Client: What surface of the target does the binder cover?

Consultant: The target is an antirestriction protein. The binder, an 82-residue minibinder, lies along the edge of an acidic strand, covers two tryptophans around the adjoining turn, and reaches nearby helices. All structures and all gains or losses in binding here are computed, and none is confirmed by measurement.

Client: These are the sequences.

Target: MDDNVMERQIADYMVEYGTKNTNSGMWGFEVDELVSVFSISKKWIQEHDDGIMSELYLRKEVEDVEQTWAGSDWHLENFDVYFCTDFCPNYIEDEQEKDDDVNQYWFAETRWCTDDIIGIAKDNGIEMTPQQAEQWWKKNENWFKNTLVEYGNEILFNADFSEV

Starting binder: MRPLFDEEPDLSGLPPELREHVLRVAEFVLERLGEPLIASTVVVTKKFQGPTKIRFYSRRLGRYNIIHVRKDGTIFRYEILN

Predicted structure:
Amino acid sequence: MDDNVMERQIADYMVEYGTKNTNSGMWGFEVDELVSVFSISKKWIQEHDDGIMSELYLRKEVEDVEQTWAGSDWHLENFDVYFCTDFCPNYIEDEQEKDDDVNQYWFAETRWCTDDIIGIAKDNGIEMTPQQAEQWWKKNENWFKNTLVEYGNEILFNADFSEV
Amino acid sequence: MRPLFDEEPDLSGLPPELREHVLRVAEFVLERLGEPLIASTVVVTKKFQGPTKIRFYSRRLGRYNIIHVRKDGTIFRYEILN
Repeated sequence: MDDNVMERQIADYMVEYGTKNTNSGMWGFEVDELVSVFSISKKWIQEHDDGIMSELYLRKEVEDVEQTWAGSDWHLENFDVYFCTDFCPNYIEDEQEKDDDVNQYWFAETRWCTDDIIGIAKDNGIEMTPQQAEQWWKKNENWFKNTLVEYGNEILFNADFSEV
Repeated sequence: MRPLFDEEPDLSGLPPELREHVLRVAEFVLERLGEPLIASTVVVTKKFQGPTKIRFYSRRLGRYNIIHVRKDGTIFRYEILN
């Protein structure tokens, strides 16, 4: 079987099985499970993990994926796939206690719009319509938001707090 | 001549990038906490295009810790878990 076809089949399985069964919006797939289901080796999965990840990130149901290496030999052990809950029929919303953070003081709000996407894409040699920019945003929203949060935390980590 | 790990680990199961990040963290822990990285407690987690998270148990602190490493190897976040 073509390696690209196998990577897509693994991603299809993870999305179908995970969205169908999750109560929380997340489902973990152990490498040993994938070995059994697809009759492939651990080595093959470890060599094609980037291909599997690329296929998963193309799926509208997938918000994020984390890989974990652990065990005595530090092999790839697990994929934790996070889904958009709109695609998860058995999702059980847990709504309590989240707002104990009412003492938070929010700061530094910034905004982007589709015109920003169009302008930056044009500067990189790609023309976009407003509709294409909206589609790009919808596909990339989670990636952008997560990256922005990590970058903001990085800025704060390196800031000078000695001024009072 | 202090060792980076409590026992010599087999890093061949990790992608080369992540091996470098683990070694970077081991150097950091040895320098800042004065202890080798306890290899059996290490868990490496990575998002597709995000940083590497390296979780480990610290004997000096008596707690699990997470160190976050940029793609370029820079340590930029350190958490001590309860």

How do they meet?

Consultant: Binder V44 and K46 pair through their backbones with target W69 and Q67. Binder leucines and valines gather around target W69 and W74, while binder K47 and K53 form salt bridges with target D64 and E66. Each trial is compared with the reference, the best design so far. Mutations are always in the binder.

Client: The first trial is V43R. That valine, in the binder's first strand, rests against target A70. What happens?

Consultant: Computed binding is about level. The arginine keeps A70 and forms a salt bridge with target E77, and binder T45 gains a hydrogen bond to target T68. Contacts with target E150 and E154 disappear, however, which may offset the additions.

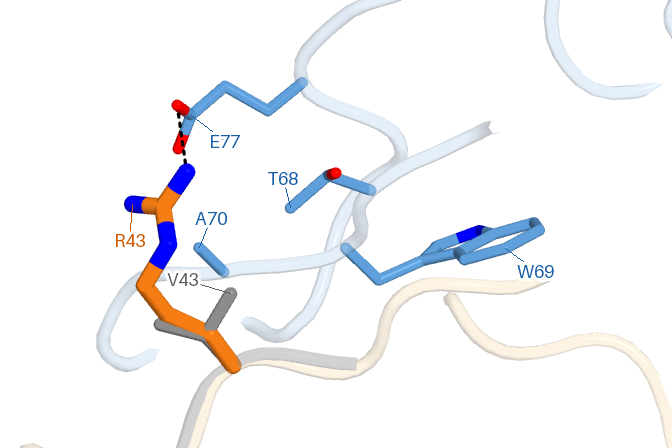
V43R beside target T68, W69, A70 and E77, with the old side chain gray, the new one orange and target residues blue. Throughout, dashed lines are the polar contacts of just the one model drawn; the text goes by what most predictions agree on, which may be fewer bonds.

Client: What about R70N, in a loop where the arginine pairs with target E154?

Consultant: The prediction hardly moves. Asparagine finds no lasting partner, and binder P51 leaves target E150. That salt bridge seems to contribute little.

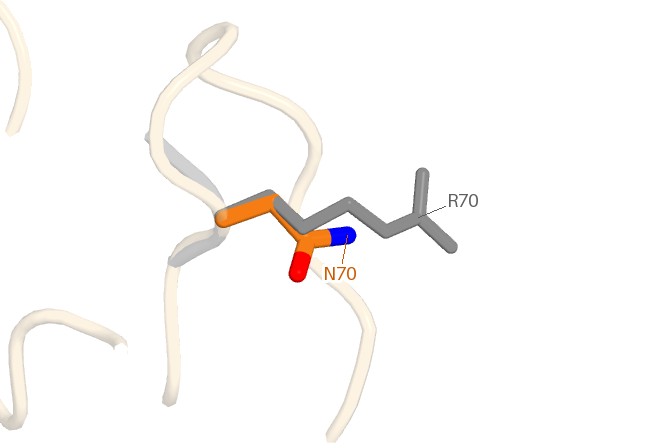
R70N, with no target residue near enough to be drawn.

Client: L18Q changes a leucine in the first helix that lies against target W69.

Consultant: There is no clear predicted effect. Glutamine only grazes W69, while binder V42 and K46 add hydrogen bonds to target W74 and Q67. These may compensate for the weaker hydrophobic contact.

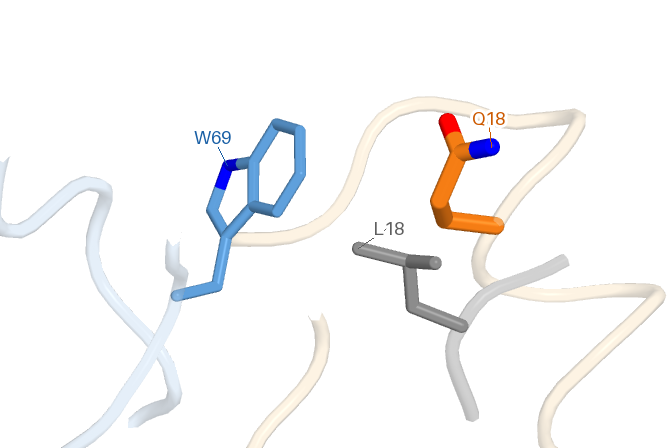
L18Q next to target W69.

Client: And R70P, at the arginine that bridges to target E154?

Consultant: It scores alongside the reference in the predictions. Proline makes no stable contact, the binder shifts away from target E150 and E154, and binder F48 gains a backbone hydrogen bond with target V65. Two unlike replacements now suggest the arginine is dispensable here.

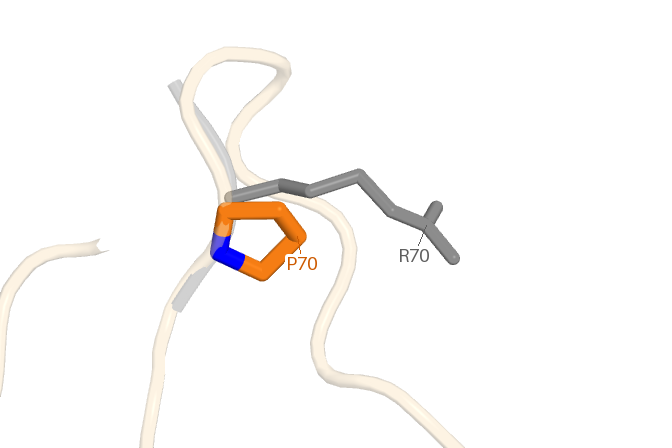
R70P, with no target residue in drawing range.

Client: P51N replaces a loop proline that touches target E150. How does it fare?

Consultant: Predicted binding is essentially unchanged. Asparagine has no regular partner, the binder moves, and its E154 contacts go, while binder T45 hydrogen-bonds to target T68. This helical patch looks peripheral.

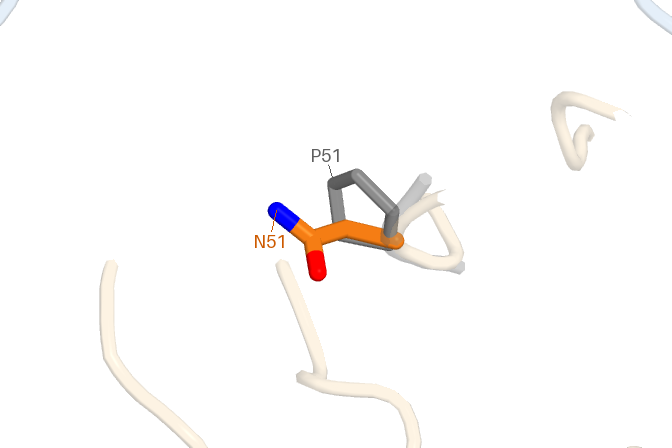
P51N, with no target residue close enough to show.

Client: P51D puts an acid in place of that proline against target E150.

Consultant: The predicted effect is neutral. Aspartate does not settle against the target, so it may escape repulsion from the glutamate. Elsewhere, binder A39 and V42 add contacts with target W74, and T45 with T68.

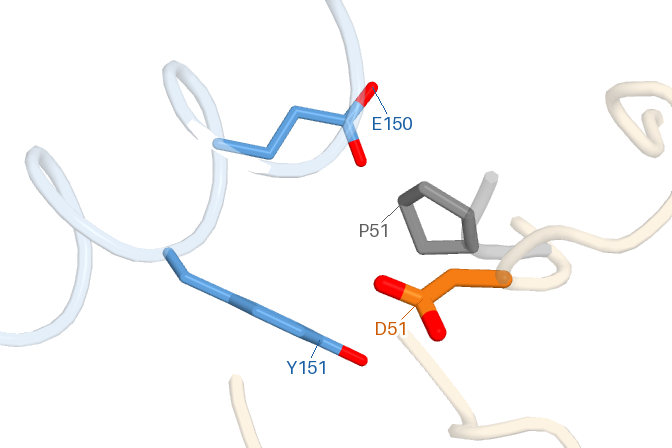
P51D with target E150 and Y151.

Client: What does F48Y do? This loop phenylalanine sits on target M53, S54 and Y57.

Consultant: Computed binding holds steady. Tyrosine covers the same residues, and binder T45 again bonds to target T68. The ring probably does the work, with little use for the hydroxyl.

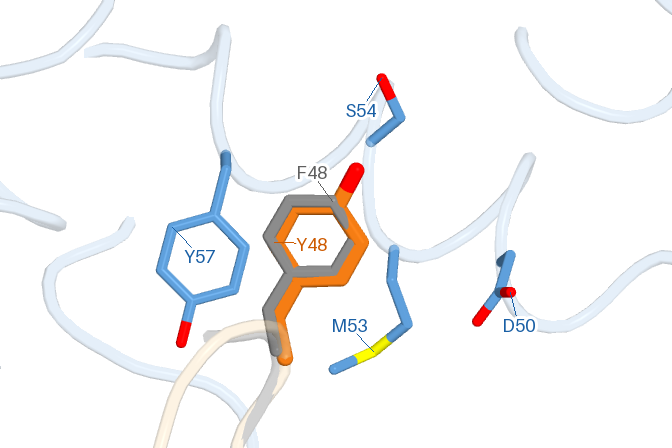
F48Y among target D50, M53, S54 and Y57.

Client: L11Y changes a loop leucine lying against target W74.

Consultant: It is predicted to bind about as well as the reference. Tyrosine keeps the W74 contact, and binder D10 now touches target D73. There appears to be room for a ring, but no reward.

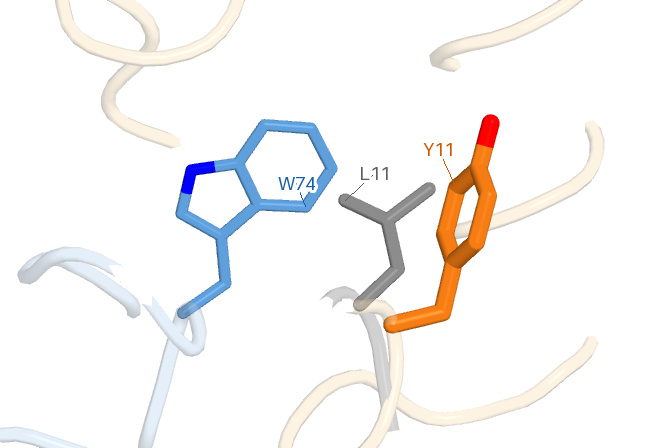
L11Y beside target W74.

Client: And L18Y, at the helix leucine on target W69?

Consultant: That gives a predicted loss. No reliable bound arrangement emerges, so there are no contacts to interpret. Since glutamine is tolerated, the bulky, rigid ring may be the difficulty.

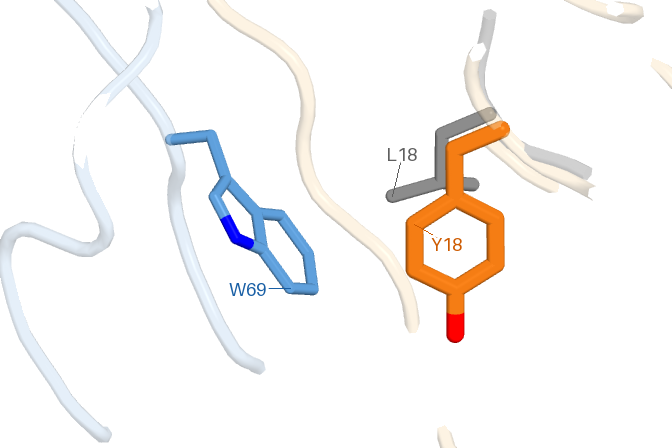
L18Y with target W69.

Client: T45K alters a threonine in the first strand that touches target E66.

Consultant: Computed binding goes up, and T45K enters the reference. Lysine lies across target E66 and T68 and hydrogen-bonds to T68. The binder shifts: its G13 makes a backbone bond with target D73, and its D10 comes close to that same acid. Binder V44 loses its packing on target W69, and P51 on E150, and the R70 salt bridge opens. A long, positive side chain plausibly suits this acidic strand, although lysine forms no salt bridge and the shift may also contribute.

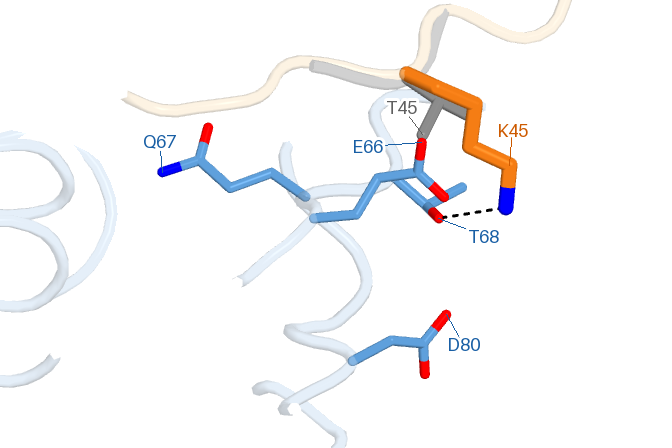
T45K with target E66, Q67, T68 and D80.

Client: Now V43R is tried with K45 present. The valine still touches target A70.

Consultant: The predicted gain is large, and the reference now carries both mutations. Arginine extends over target T68, A70 and E77, forming a salt bridge with E77. Binder F5 reaches target W74, and binder E7 and A39 hydrogen-bond to target S72. The G13 bond to target D73 goes, but so does the close approach of D10 to that like charge.

The same salt bridge forms without benefit in the first trial, so it cannot be the whole explanation. K45 may position the strand so that arginine and the neighbouring loops fit together.

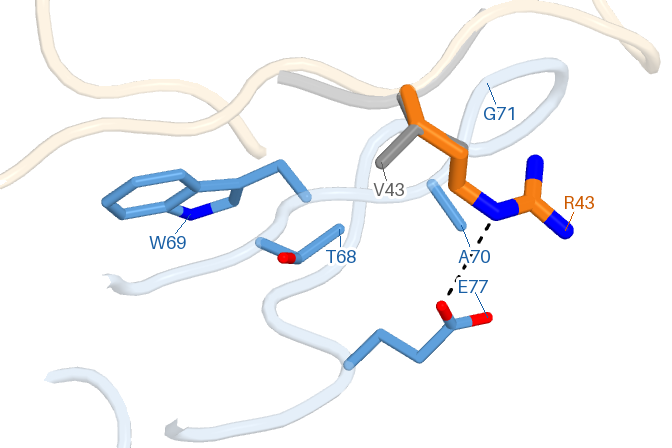
V43R with target T68, W69, A70, G71 and E77.

Client: D10N removes the charge from a loop residue that only brushes target D73 and W74.

Consultant: The predicted effect is negative, so D10 stays. Asparagine settles against D73 and the binder moves. Removing an acid near another acid might seem helpful, but the two are already mostly apart in this reference. The contacts do not explain the loss.

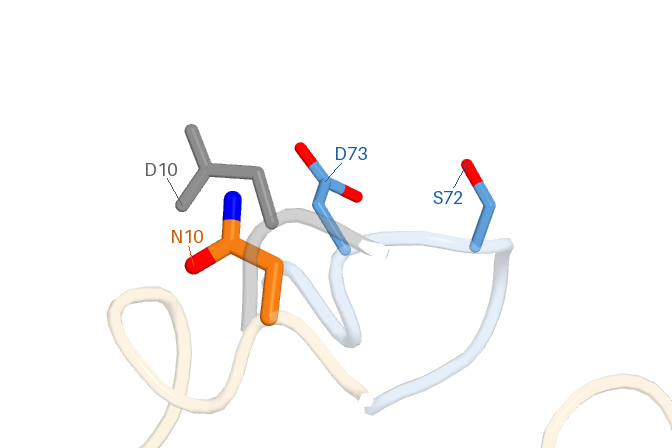
D10N near target S72 and D73.

Client: What about K46R? This strand lysine pairs through its backbone with target Q67.

Consultant: It is predicted to bind much worse. Arginine keeps the backbone bond, adds another hydrogen bond to Q67 and leans on target W69, while binder P9 meets target W74. Yet binder E7, A39 and S40 all lose their hydrogen bonds to target S72. The larger end group may pull the binder out of position at that turn.

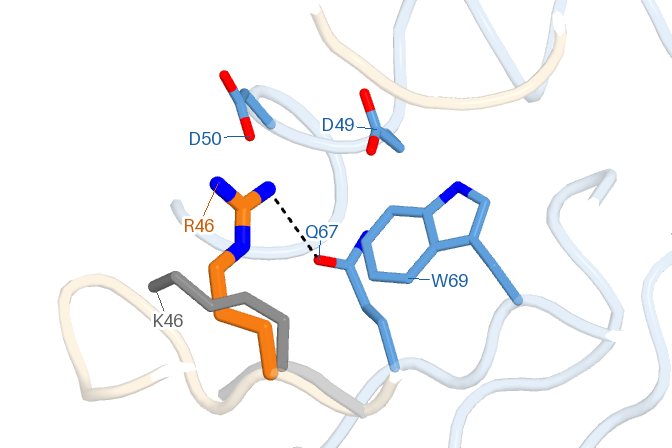
K46R with target D49, D50, Q67 and W69.

Client: L18I swaps the helix leucine on target W69 for its isomer.

Consultant: In the predictions it scores below the reference. Isoleucine still touches W69, but the binder shifts, its P9 meets target W74, and its E7 and S40 release target S72. Branching near the backbone may fit poorly here. Allowing for the different reference, glutamine and tyrosine also suggest that shape matters more than hydrophobicity at this position.

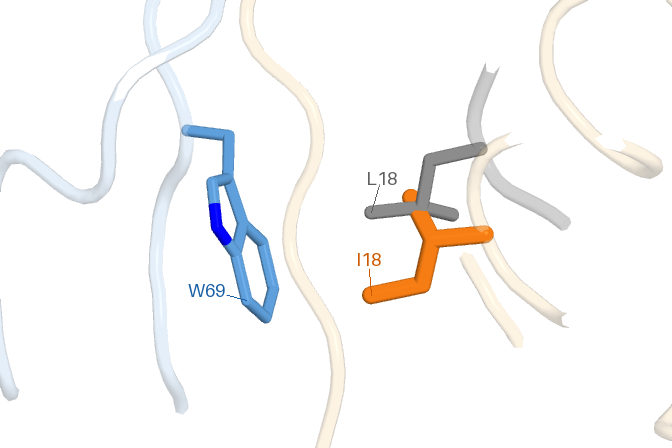
L18I against target W69.

Client: And L14I, where a loop leucine contacts both target W69 and W74?

Consultant: Computed binding goes down sharply. Isoleucine retains both tryptophan contacts, binder P9 joins W74, and binder S40 loses its bond to target S72. The altered branching may disturb the packing, though these small contact changes do not account for so large a drop.

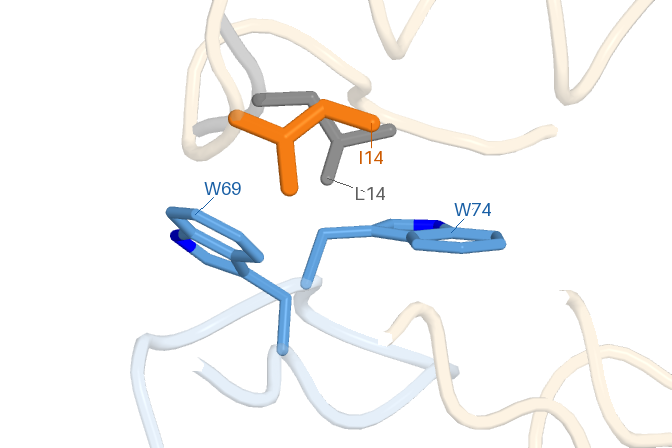
L14I with target W69 and W74.

Client: Which design comes out best?

Consultant: The one carrying T45K and V43R, which is predicted to bind far better than the start, with a confidently modelled interface.

Its sequence is: MRPLFDEEPDLSGLPPELREHVLRVAEFVLERLGEPLIASTVRVKKKFQGPTKIRFYSRRLGRYNIIHVRKDGTIFRYEILN

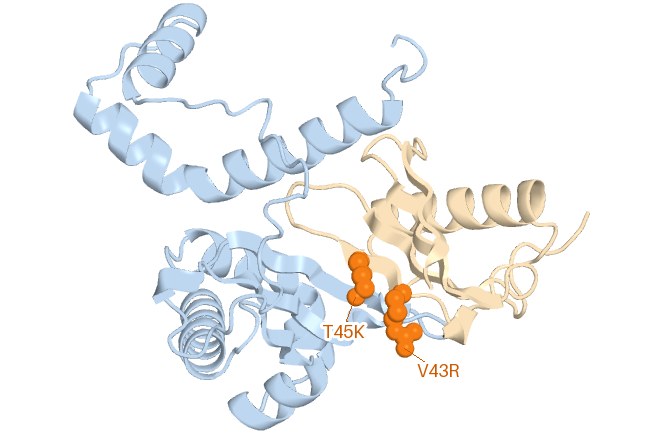
The final complex, with the target pale blue, the binder pale orange and the changed side chains R43 and K45 as orange spheres.

Client: So what does this target want from a binder?

Consultant: The predictions favor a strand paired with target Q67 to G71 and carrying long, positive side chains: binder R43 reaching target E77, together with K45 over E66 and T68. Lysine is preferred to arginine at binder position 46. Binder K47 and K53 keep salt bridges to target D64 and E66, though neither is varied.

Target W69 and W74 take hydrophobic cover, with leucine favored at binder positions 14 and 18. In the starting design, position 11 accepts leucine or tyrosine, and position 48 either phenylalanine or tyrosine against target M53 and Y57. Positions 51 and 70 seem to matter little there.

The predictions argue against isoleucine at 14 or 18, tyrosine at 18, asparagine at 10, and changes that cost hydrogen bonds to target S72, whose loss accompanies several of the computed declines. They also favor retrying a neutral mutation once a neighbour has changed.